# Designing a helical minibinder against a bacterial YfiR family protein

This site on a bacterial YfiR family protein mixes two kinds of chemistry. A binder has to cover exposed aromatic and aliphatic side chains while accommodating the polar groups, lysines and arginines around them. Every structure and outcome here reflects a computer prediction of the interface, and none comes from an experiment.

Target sequence: MRAAFVLNFLKFAEWPTATPADSASALIIAALGTDAQSAALQAGLDGKEIQGRRITVRVFQDAEQWRREGKGCQALFITPSAAETWAELRAEIAGQPVLTICESPGFCEQGGMINLYEDDHRIRFEANPAAADQAGLKLRSTLLTLATIVKTKGGK

Starting binder, 64 residues: SEEERERRARLLRELFPRLYDYSKGRFDAAVGAGDDRLAARVFNQYIDESARLIDTFDRIERAA

Predicted complex (target, then binder):
């Protein structure tokens, strides 16, 4: 069920202008960590399409592998076991139009864009639209209607 | 109008969790029965239905 939320985040986020060639290219989700969450995300989304673009989920063992092989993704899904690397990753991707998604309390307060959580037996999510704007991404207002809106702690 | 936009937002916030609860119940039942094909079908239906729900409201918002 979490993969369905991620798919909707991809559908209702807007990246900076793409050329027709970019429209035909894969939409790459980098999943950071080899947890069951990464496998479930890959099983749920790999090969699906959004507006003619095929989704490819690439799983990376750690941030070091991602730095070598995984840059150029449109979304970065950070598994719980990799959540502690976010502070370093945030600085490395600052200003880049990469949609950041995690499942760890405090992620959006630390400048992450979307954080999944469970409440009352439902999947829910936090969104930090200011963080998305700073990266050149726009989260559509209709998606934000469903979110708990969070700001970066410390006014960034 | 702003009142109409707020009314639509409340409706979306009402409908989206109901769709989730319905789909989650069917998904969990299929998983509990060991019916992986049904579970996959329910999952794919939820993907399509949830996206259509959000898209419907998004199109109305953009047209306003």
């Amino acid at each position: 069920m979490r993969a369905a939320f991620v798919l909707n985040f991809l559908k209702f986020a807007e990246w900076p202008t793409a050329t027709p060639a970019d429209s035909a290219s894969a939409l790459i989700i980098a999943a950071l960590g080899t947890d069951a969450q990464s496998a479930a995300l890959q099983a749920g989304l790999d090969g699906k399409e959004i507006q003619g673009r095929r989704i490819t989920v690439r799983v990376f063992q750690d941030a070091e592998q991602w730095r070598r092989e995984g840059k150029g993704c449109q979304a970065l899904f950070i598994t719980p076991s990799a959540a502690e690397t976010w502070a370093e990753l945030r600085a490395e991707i600052a200003g880049q139009p990469v949609l950041t998604i995690c499942e760890s309390p405090g992620f959006c307060e630390q400048g992450g864009m979307i954080n999944l959580y469970e409440d009352d037996h439902r999947i829910r999510f936090e969104a930090n639209p200011a963080a998305a704007d700073q990266a050149g991404l726009k989260l559509r207002s209709t998606l934000l209607t469903l979110a708990t809106i969070v700001k970066t702690k410390g006014g960034k | 109008s702003e009142e109409e936009r707020e009314r639509r937002a409340r409706l979306l916030r009402e409908l989206f969790p109901r769709l989730y609860d319905y789909s989650k119940g069917r998904f969990d039942a299929a998983v509990g029965a060991g019916d992986d094909r049904l579970a996959a079908r329910v999952f794919n239906q939820y993907i399509d239905e949830s996206a259509r729900l959000i898209d419907t409201f998004d199109r109305i918002e953009r047209a306003a």

The binder meets the site with two helices. On the first, Phe16 and Tyr20 lie against target Phe5. On the second, Ile47 touches target Ala4 and Leu7, and Ile54 reaches target Phe12 and Leu146. Each round is compared with the parent, meaning the best design so far. Residues belong to the binder unless marked as the target's.

1. Alanine in place of Arg13, with aspartate in place of Glu61, is predicted to weaken binding. Arg13 rests on target Thr145 and hydrogen-bonds to its backbone, whereas alanine only grazes target Leu146. Position 61 makes little contact in either form, so the lost arginine is the likelier cause. The parent stays.

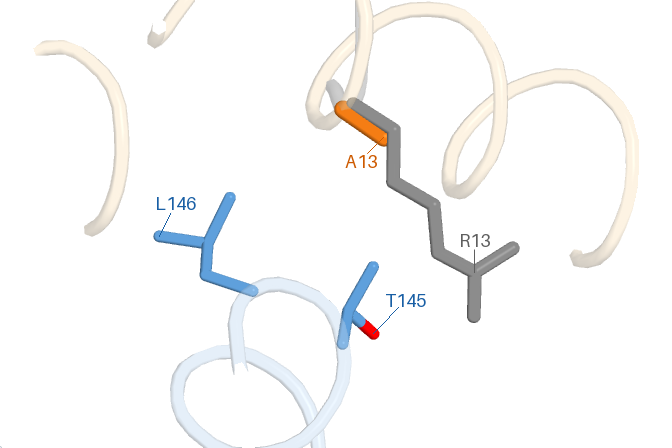
Alanine in place of Arg13 near target Thr145 and Leu146, with the old side chain gray, the new one orange and target residues blue. Dashes in these pictures mark polar contacts in a single prediction; the description keeps to bonds found in a majority of the models.

2. With lysine in place of Arg13 and alanine in place of Tyr20, the modelled interface deteriorates sharply, and the binder cannot be placed reliably. In the parent, Tyr20 lies against target Met1, Phe5, Arg122 and Ile123. A methyl group probably cannot fill that space, though the change at 13 may contribute.

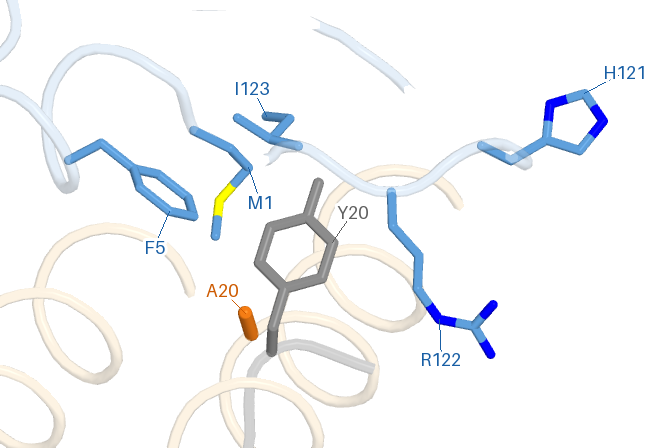
Alanine in place of Tyr20, with target Met1, Phe5, Arg122 and Ile123.

3. Valine in place of Leu12 and tryptophan in place of Tyr46 are predicted to destabilize the complex greatly. Leu12 covers target Thr145 and Leu146, and Tyr46 meets target Met1, Ala4 and Phe5. Valine may fall short and tryptophan may crowd its neighbours, but the variant gives no dependable structure to check.

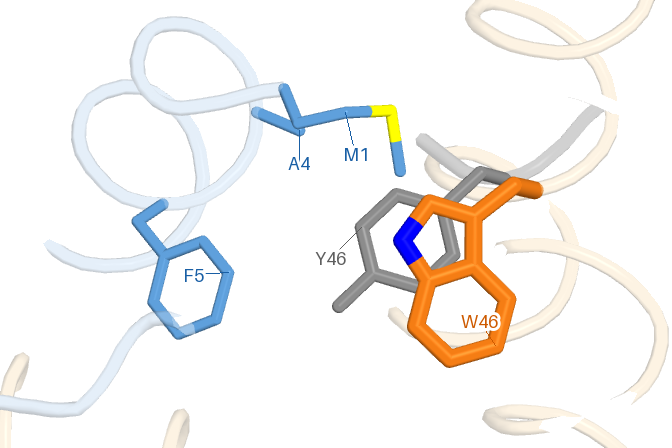
Tryptophan in place of Tyr46, overlaid on the parent's pose beside target Met1, Ala4 and Phe5.

4. For glutamine in place of Ala9 and lysine in place of Phe16, the predicted effect is strongly negative, leaving the binder's position uncertain. Ala9 is peripheral, but Phe16 sits on target Phe5 and Leu146. Putting a charge against those nonpolar side chains is plausibly the larger cost.

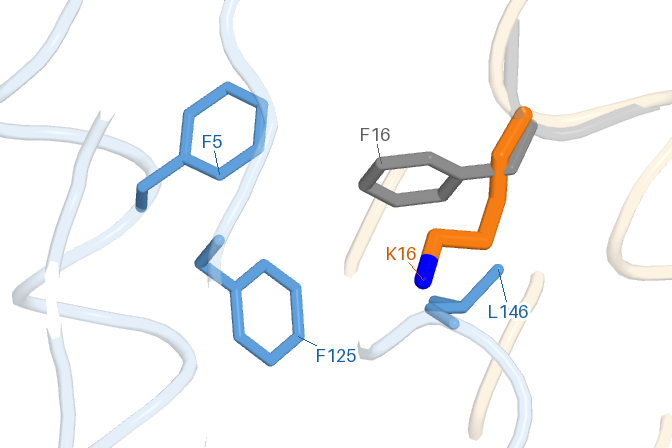
Lysine in place of Phe16, overlaid on the parent's pose beside target Phe5, Phe125 and Leu146.

5. Threonine in place of Ser23 and methionine in place of Ser50 are predicted to weaken binding substantially. Thr23 meets target Met1, while Met50 trades serine's hydrogen bond to target Asn8 for packing against target Ala4, Phe5 and Asn8. Despite some gains elsewhere, Tyr46 loses target Phe5 and Ile54 loses target Asn8, suggesting that methionine displaces its neighbours.

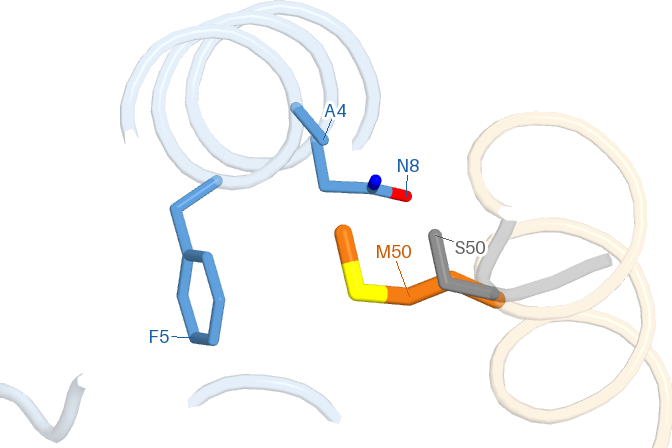
Methionine in place of Ser50, with target Ala4, Phe5 and Asn8.

6. With glutamine in place of Phe16 and glutamate in place of Asp58, the modelled interface deteriorates severely, and no trustworthy arrangement emerges. Glutamine removes the ring from target Phe5 and Leu146. Asp58 forms a salt bridge with target Arg140 and a hydrogen bond with target Thr142, a geometry that longer glutamate might upset. Either mutation could be responsible.

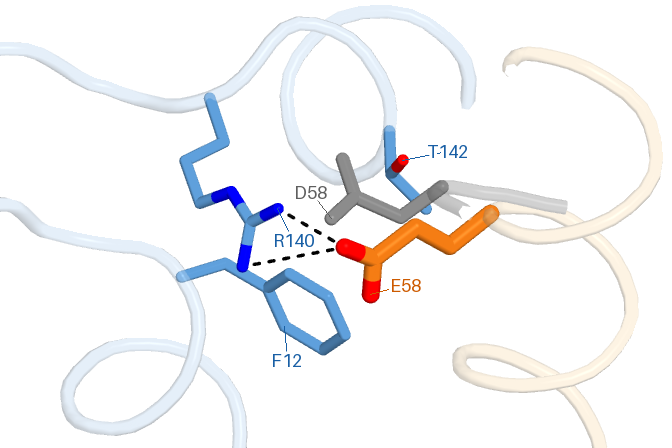
Glutamate in place of Asp58, with target Phe12, Arg140 and Thr142.

7. Aspartate in place of Lys24 and histidine in place of Phe57 have a large negative predicted effect, with no reliable docking. The original residues only brush target Met1 and Thr142, respectively, so the contacts do not explain this result.

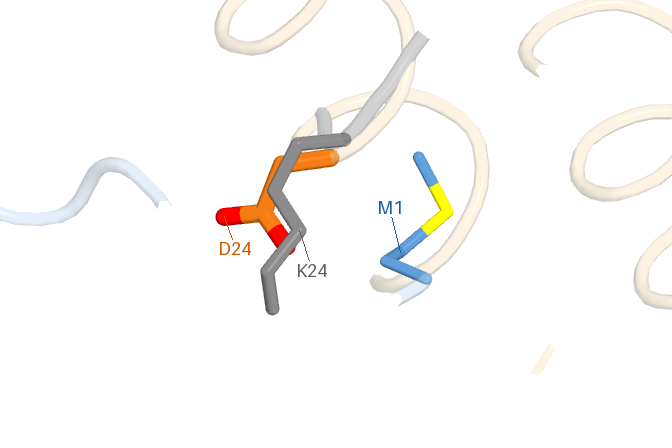
Aspartate in place of Lys24, overlaid on the parent's pose beside target Met1.

8. Aspartate in place of Ala51, paired with valine in place of Asp55, is predicted to destabilize the complex severely, and the pose becomes uncertain. Ala51 lies against target Lys11, and Asp55 against target Phe12. An acid may lack room at 51 despite the nearby lysine, and valine's branched side chain generally suits helices poorly.

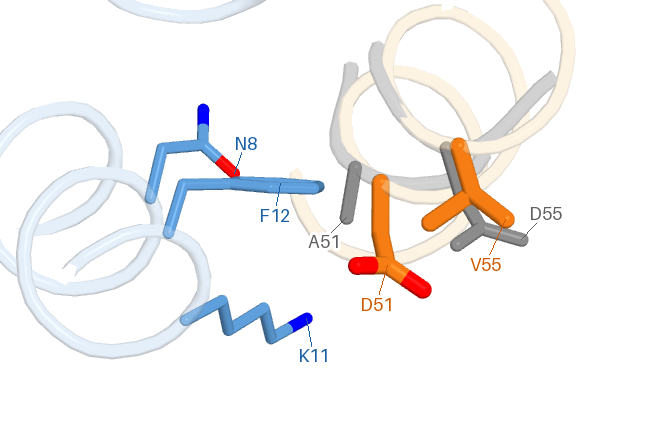
Aspartate in place of Ala51 and valine in place of Asp55, with target Asn8, Lys11 and Phe12.

9. Tryptophan in place of Arg13 and lysine in place of Ile47 are expected to weaken binding greatly, and the binder finds no convincing placement. Arginine's hydrogen bond to the backbone of target Thr145 is given up, as is isoleucine's packing against target Ala4, Leu7 and Lys48. A lysine there may suffer both burial and repulsion. The starting design remains the parent.

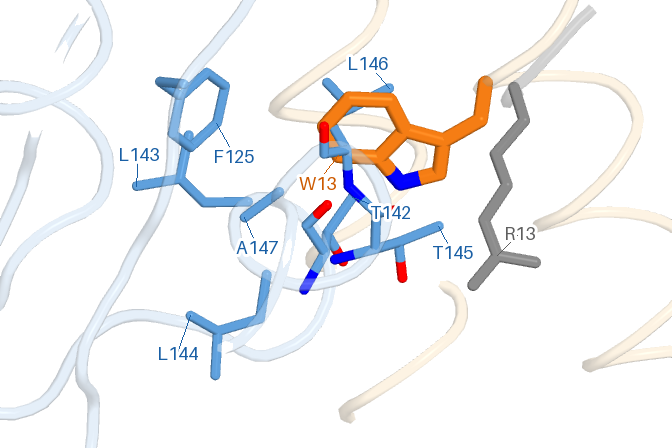
Tryptophan in place of Arg13, overlaid on the parent's pose beside target Phe125, Thr145 and Leu146.

10. With aspartate in place of Pro17 and leucine in place of Ile54, the modelled interface improves. Asp17 keeps proline's contact with target Arg122 and adds salt bridges to target Arg122 and Arg124. Removing proline may also steady the first helix. Leu54 retains target Asn8, Phe12 and Leu146 but leaves target Thr142, and Glu61 gains a hydrogen bond to target Ser141. Charge pairing is a plausible explanation, although neither mutation is tested alone. Both carry forward into the new parent.

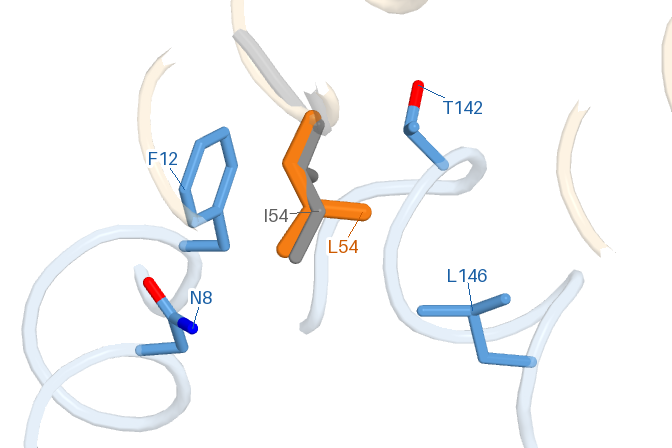
Leucine in place of Ile54, with target Asn8, Phe12, Thr142 and Leu146.

11. The predicted effect of histidine in place of Tyr20 and glutamine in place of Lys24 is strongly negative. His20 gains a hydrogen bond to the backbone of target Ile123 but loses target Met1, which position 24 touches in both forms. The new bond apparently cannot make up for tyrosine's broader coverage.

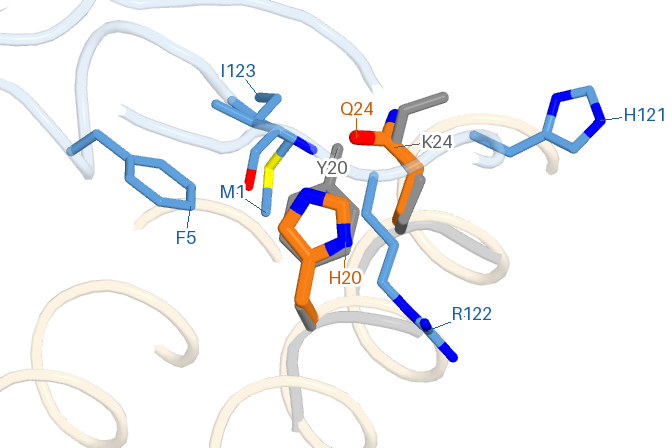
Histidine in place of Tyr20 and glutamine in place of Lys24, with target Met1, Phe5, Arg122 and Ile123.

12. Glutamine in place of Tyr20 and phenylalanine in place of Leu54 are predicted to weaken binding sharply. Like histidine, Gln20 bonds to the backbone of target Ile123 and leaves target Met1. Phe54 additionally reaches target Thr142 and Leu143, but Arg13 loses target Thr145 and approaches the like-charged target Arg124. Lost packing at 20 and excess bulk at 54 could both matter.

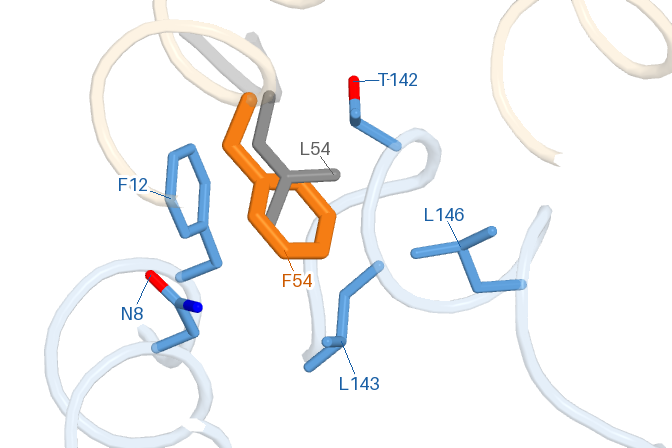
Phenylalanine in place of Leu54, with target Asn8, Phe12, Thr142, Leu143 and Leu146.

13. Serine in place of Asp17 and aspartate in place of Glu61 are predicted to destabilize the complex substantially. Serine gives up the salt bridges to target Arg122 and Arg124, and the shorter acid at 61 loses the hydrogen bond to target Ser141. This supports a role for the charge at 17 without isolating it.

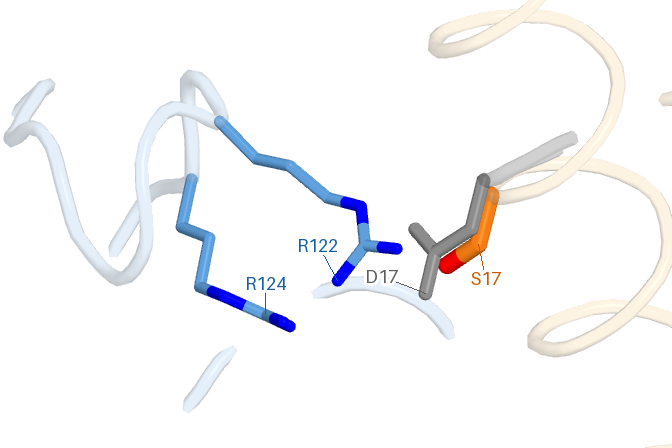
Serine in place of Asp17, with target Arg122 and Arg124.

14. With leucine in place of both Phe16 and Glu61, the modelled interface deteriorates greatly. Leu16 still touches target Leu146 but misses target Phe5, and Leu61 cannot hydrogen-bond to target Ser141. Leu12 and Arg13 also lose their packing against target Thr145. Hydrophobicity alone may be insufficient at 16 without the ring's reach.

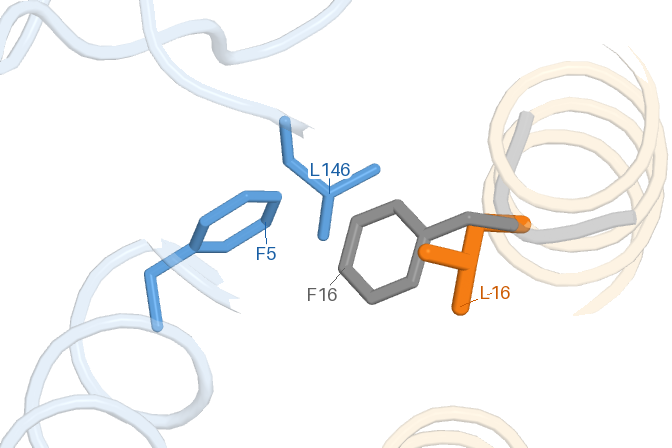
Leucine in place of Phe16, with target Phe5 and Leu146.

15. Phenylalanine in place of Tyr20 and alanine in place of Asp21 have a negative predicted effect. Phe20 keeps target Met1, Phe5 and Ile123, but both the ring's contact and Asp21's salt bridge with target Arg122 disappear. The setback is milder than in earlier rounds that changed Tyr20, perhaps because a large ring remains. The parent is unchanged.

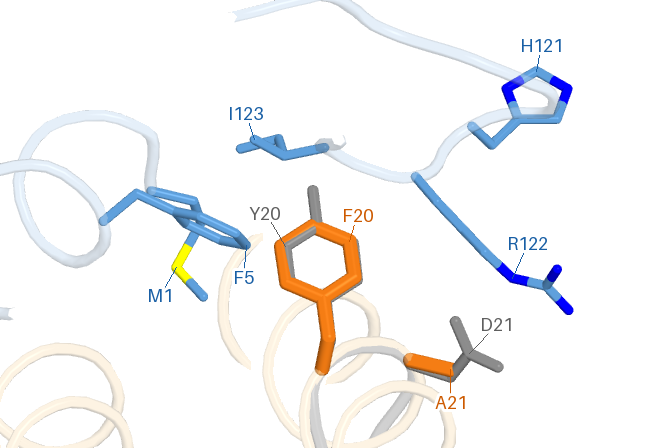
Phenylalanine in place of Tyr20 and alanine in place of Asp21, with target Met1, Phe5, Arg122 and Ile123.

16. Arginine in place of both Leu12 and Tyr20 is predicted to weaken binding drastically, leaving no dependable pose. The original residues supply packing, Leu12 against target Thr145 and Leu146, and Tyr20 around target Phe5. Their replacements probably fit poorly and may be repelled by target Arg122 and Arg124.

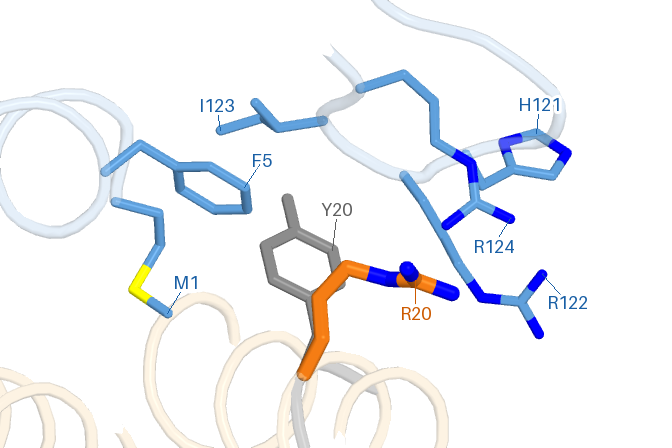
Arginine in place of Tyr20, overlaid on the parent's pose beside target Met1, Phe5, Arg122 and Arg124.

17. Glutamine in place of both Phe27 and Ser50 leaves the modelled interface about level with the parent's. Gln27 still touches target Met1, and Gln50 keeps the hydrogen bond to target Asn8 that methionine lost. Other changes may cancel out: Asp55 gains a salt bridge to target Lys11, for example, while Glu61 loses its bond to target Ser141. Neither mutation is kept.

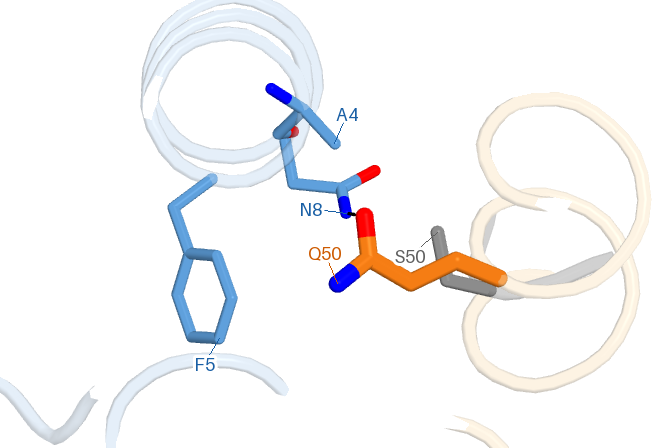
Glutamine in place of Ser50, with target Ala4, Phe5 and Asn8.

18. Methionine in place of Ser23 and aspartate in place of Phe43 are predicted to stabilize the complex. Position 23 only skims target Met1 in either form. Asp43 exchanges the ring's packing against target Met1, Ala3, Ala4 and Gly44 for a hydrogen bond to the backbone of target Met1. Ile47 now reaches target Ala3 and Gly44, and Tyr20 bonds to the backbone of target Ile123, although Glu61 loses its bond to target Ser141. The smaller residue at 43 may let the helices settle closer, but the mutations are not tested separately. Both are kept.

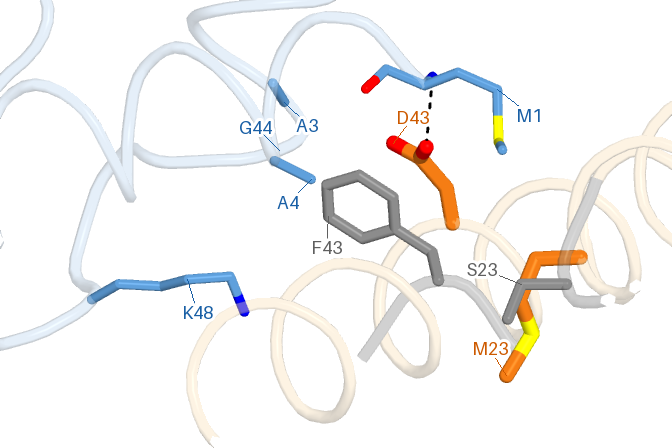
Aspartate in place of Phe43 and methionine in place of Ser23, with target Met1, Ala3, Ala4, Gly44 and Lys48.

The best design overall comes from round 18. It carries Asp17, Met23, Asp43 and Leu54, and its confidently modelled interface is far better than that of the starting design.

Final binder: SEEERERRARLLRELFDRLYDYMKGRFDAAVGAGDDRLAARVDNQYIDESARLLDTFDRIERAA

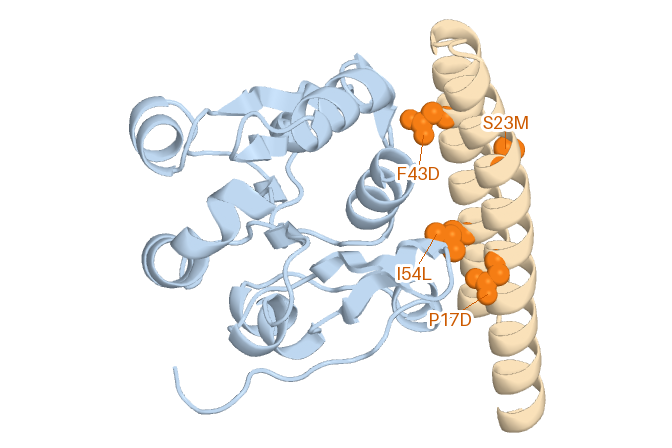
The final complex, with the target pale blue, the binder pale orange and side chains that differ from the start as orange spheres.

The predictions favor a nonpolar core bordered by acids, though paired mutations make each assignment an inference. On the first helix, they prefer large aromatics at 16 and 20: phenylalanine against target Phe5 and Leu146, and tyrosine spanning target Met1, Phe5, Arg122 and Ile123. Leu12 and Arg13 cover target Thr145. On the second helix, aliphatic residues at 47 and 54 suit the surfaces around target Leu7 and Phe12, respectively.

Around that core, the favored design has aspartates at 17 and 21 facing the target's Arg122 and Arg124 patch, at 55 facing target Lys11, and at 58 facing target Arg140. A small hydrogen-bond acceptor suits 43, and serine or glutamine at 50 can pair with target Asn8. The predictions argue against positive charges at 12, 16, 20 or 47, smaller or more polar substitutes for the rings at 16 and 20, and extra hydrophobic bulk at 46, 50 or 54, even where it adds contacts.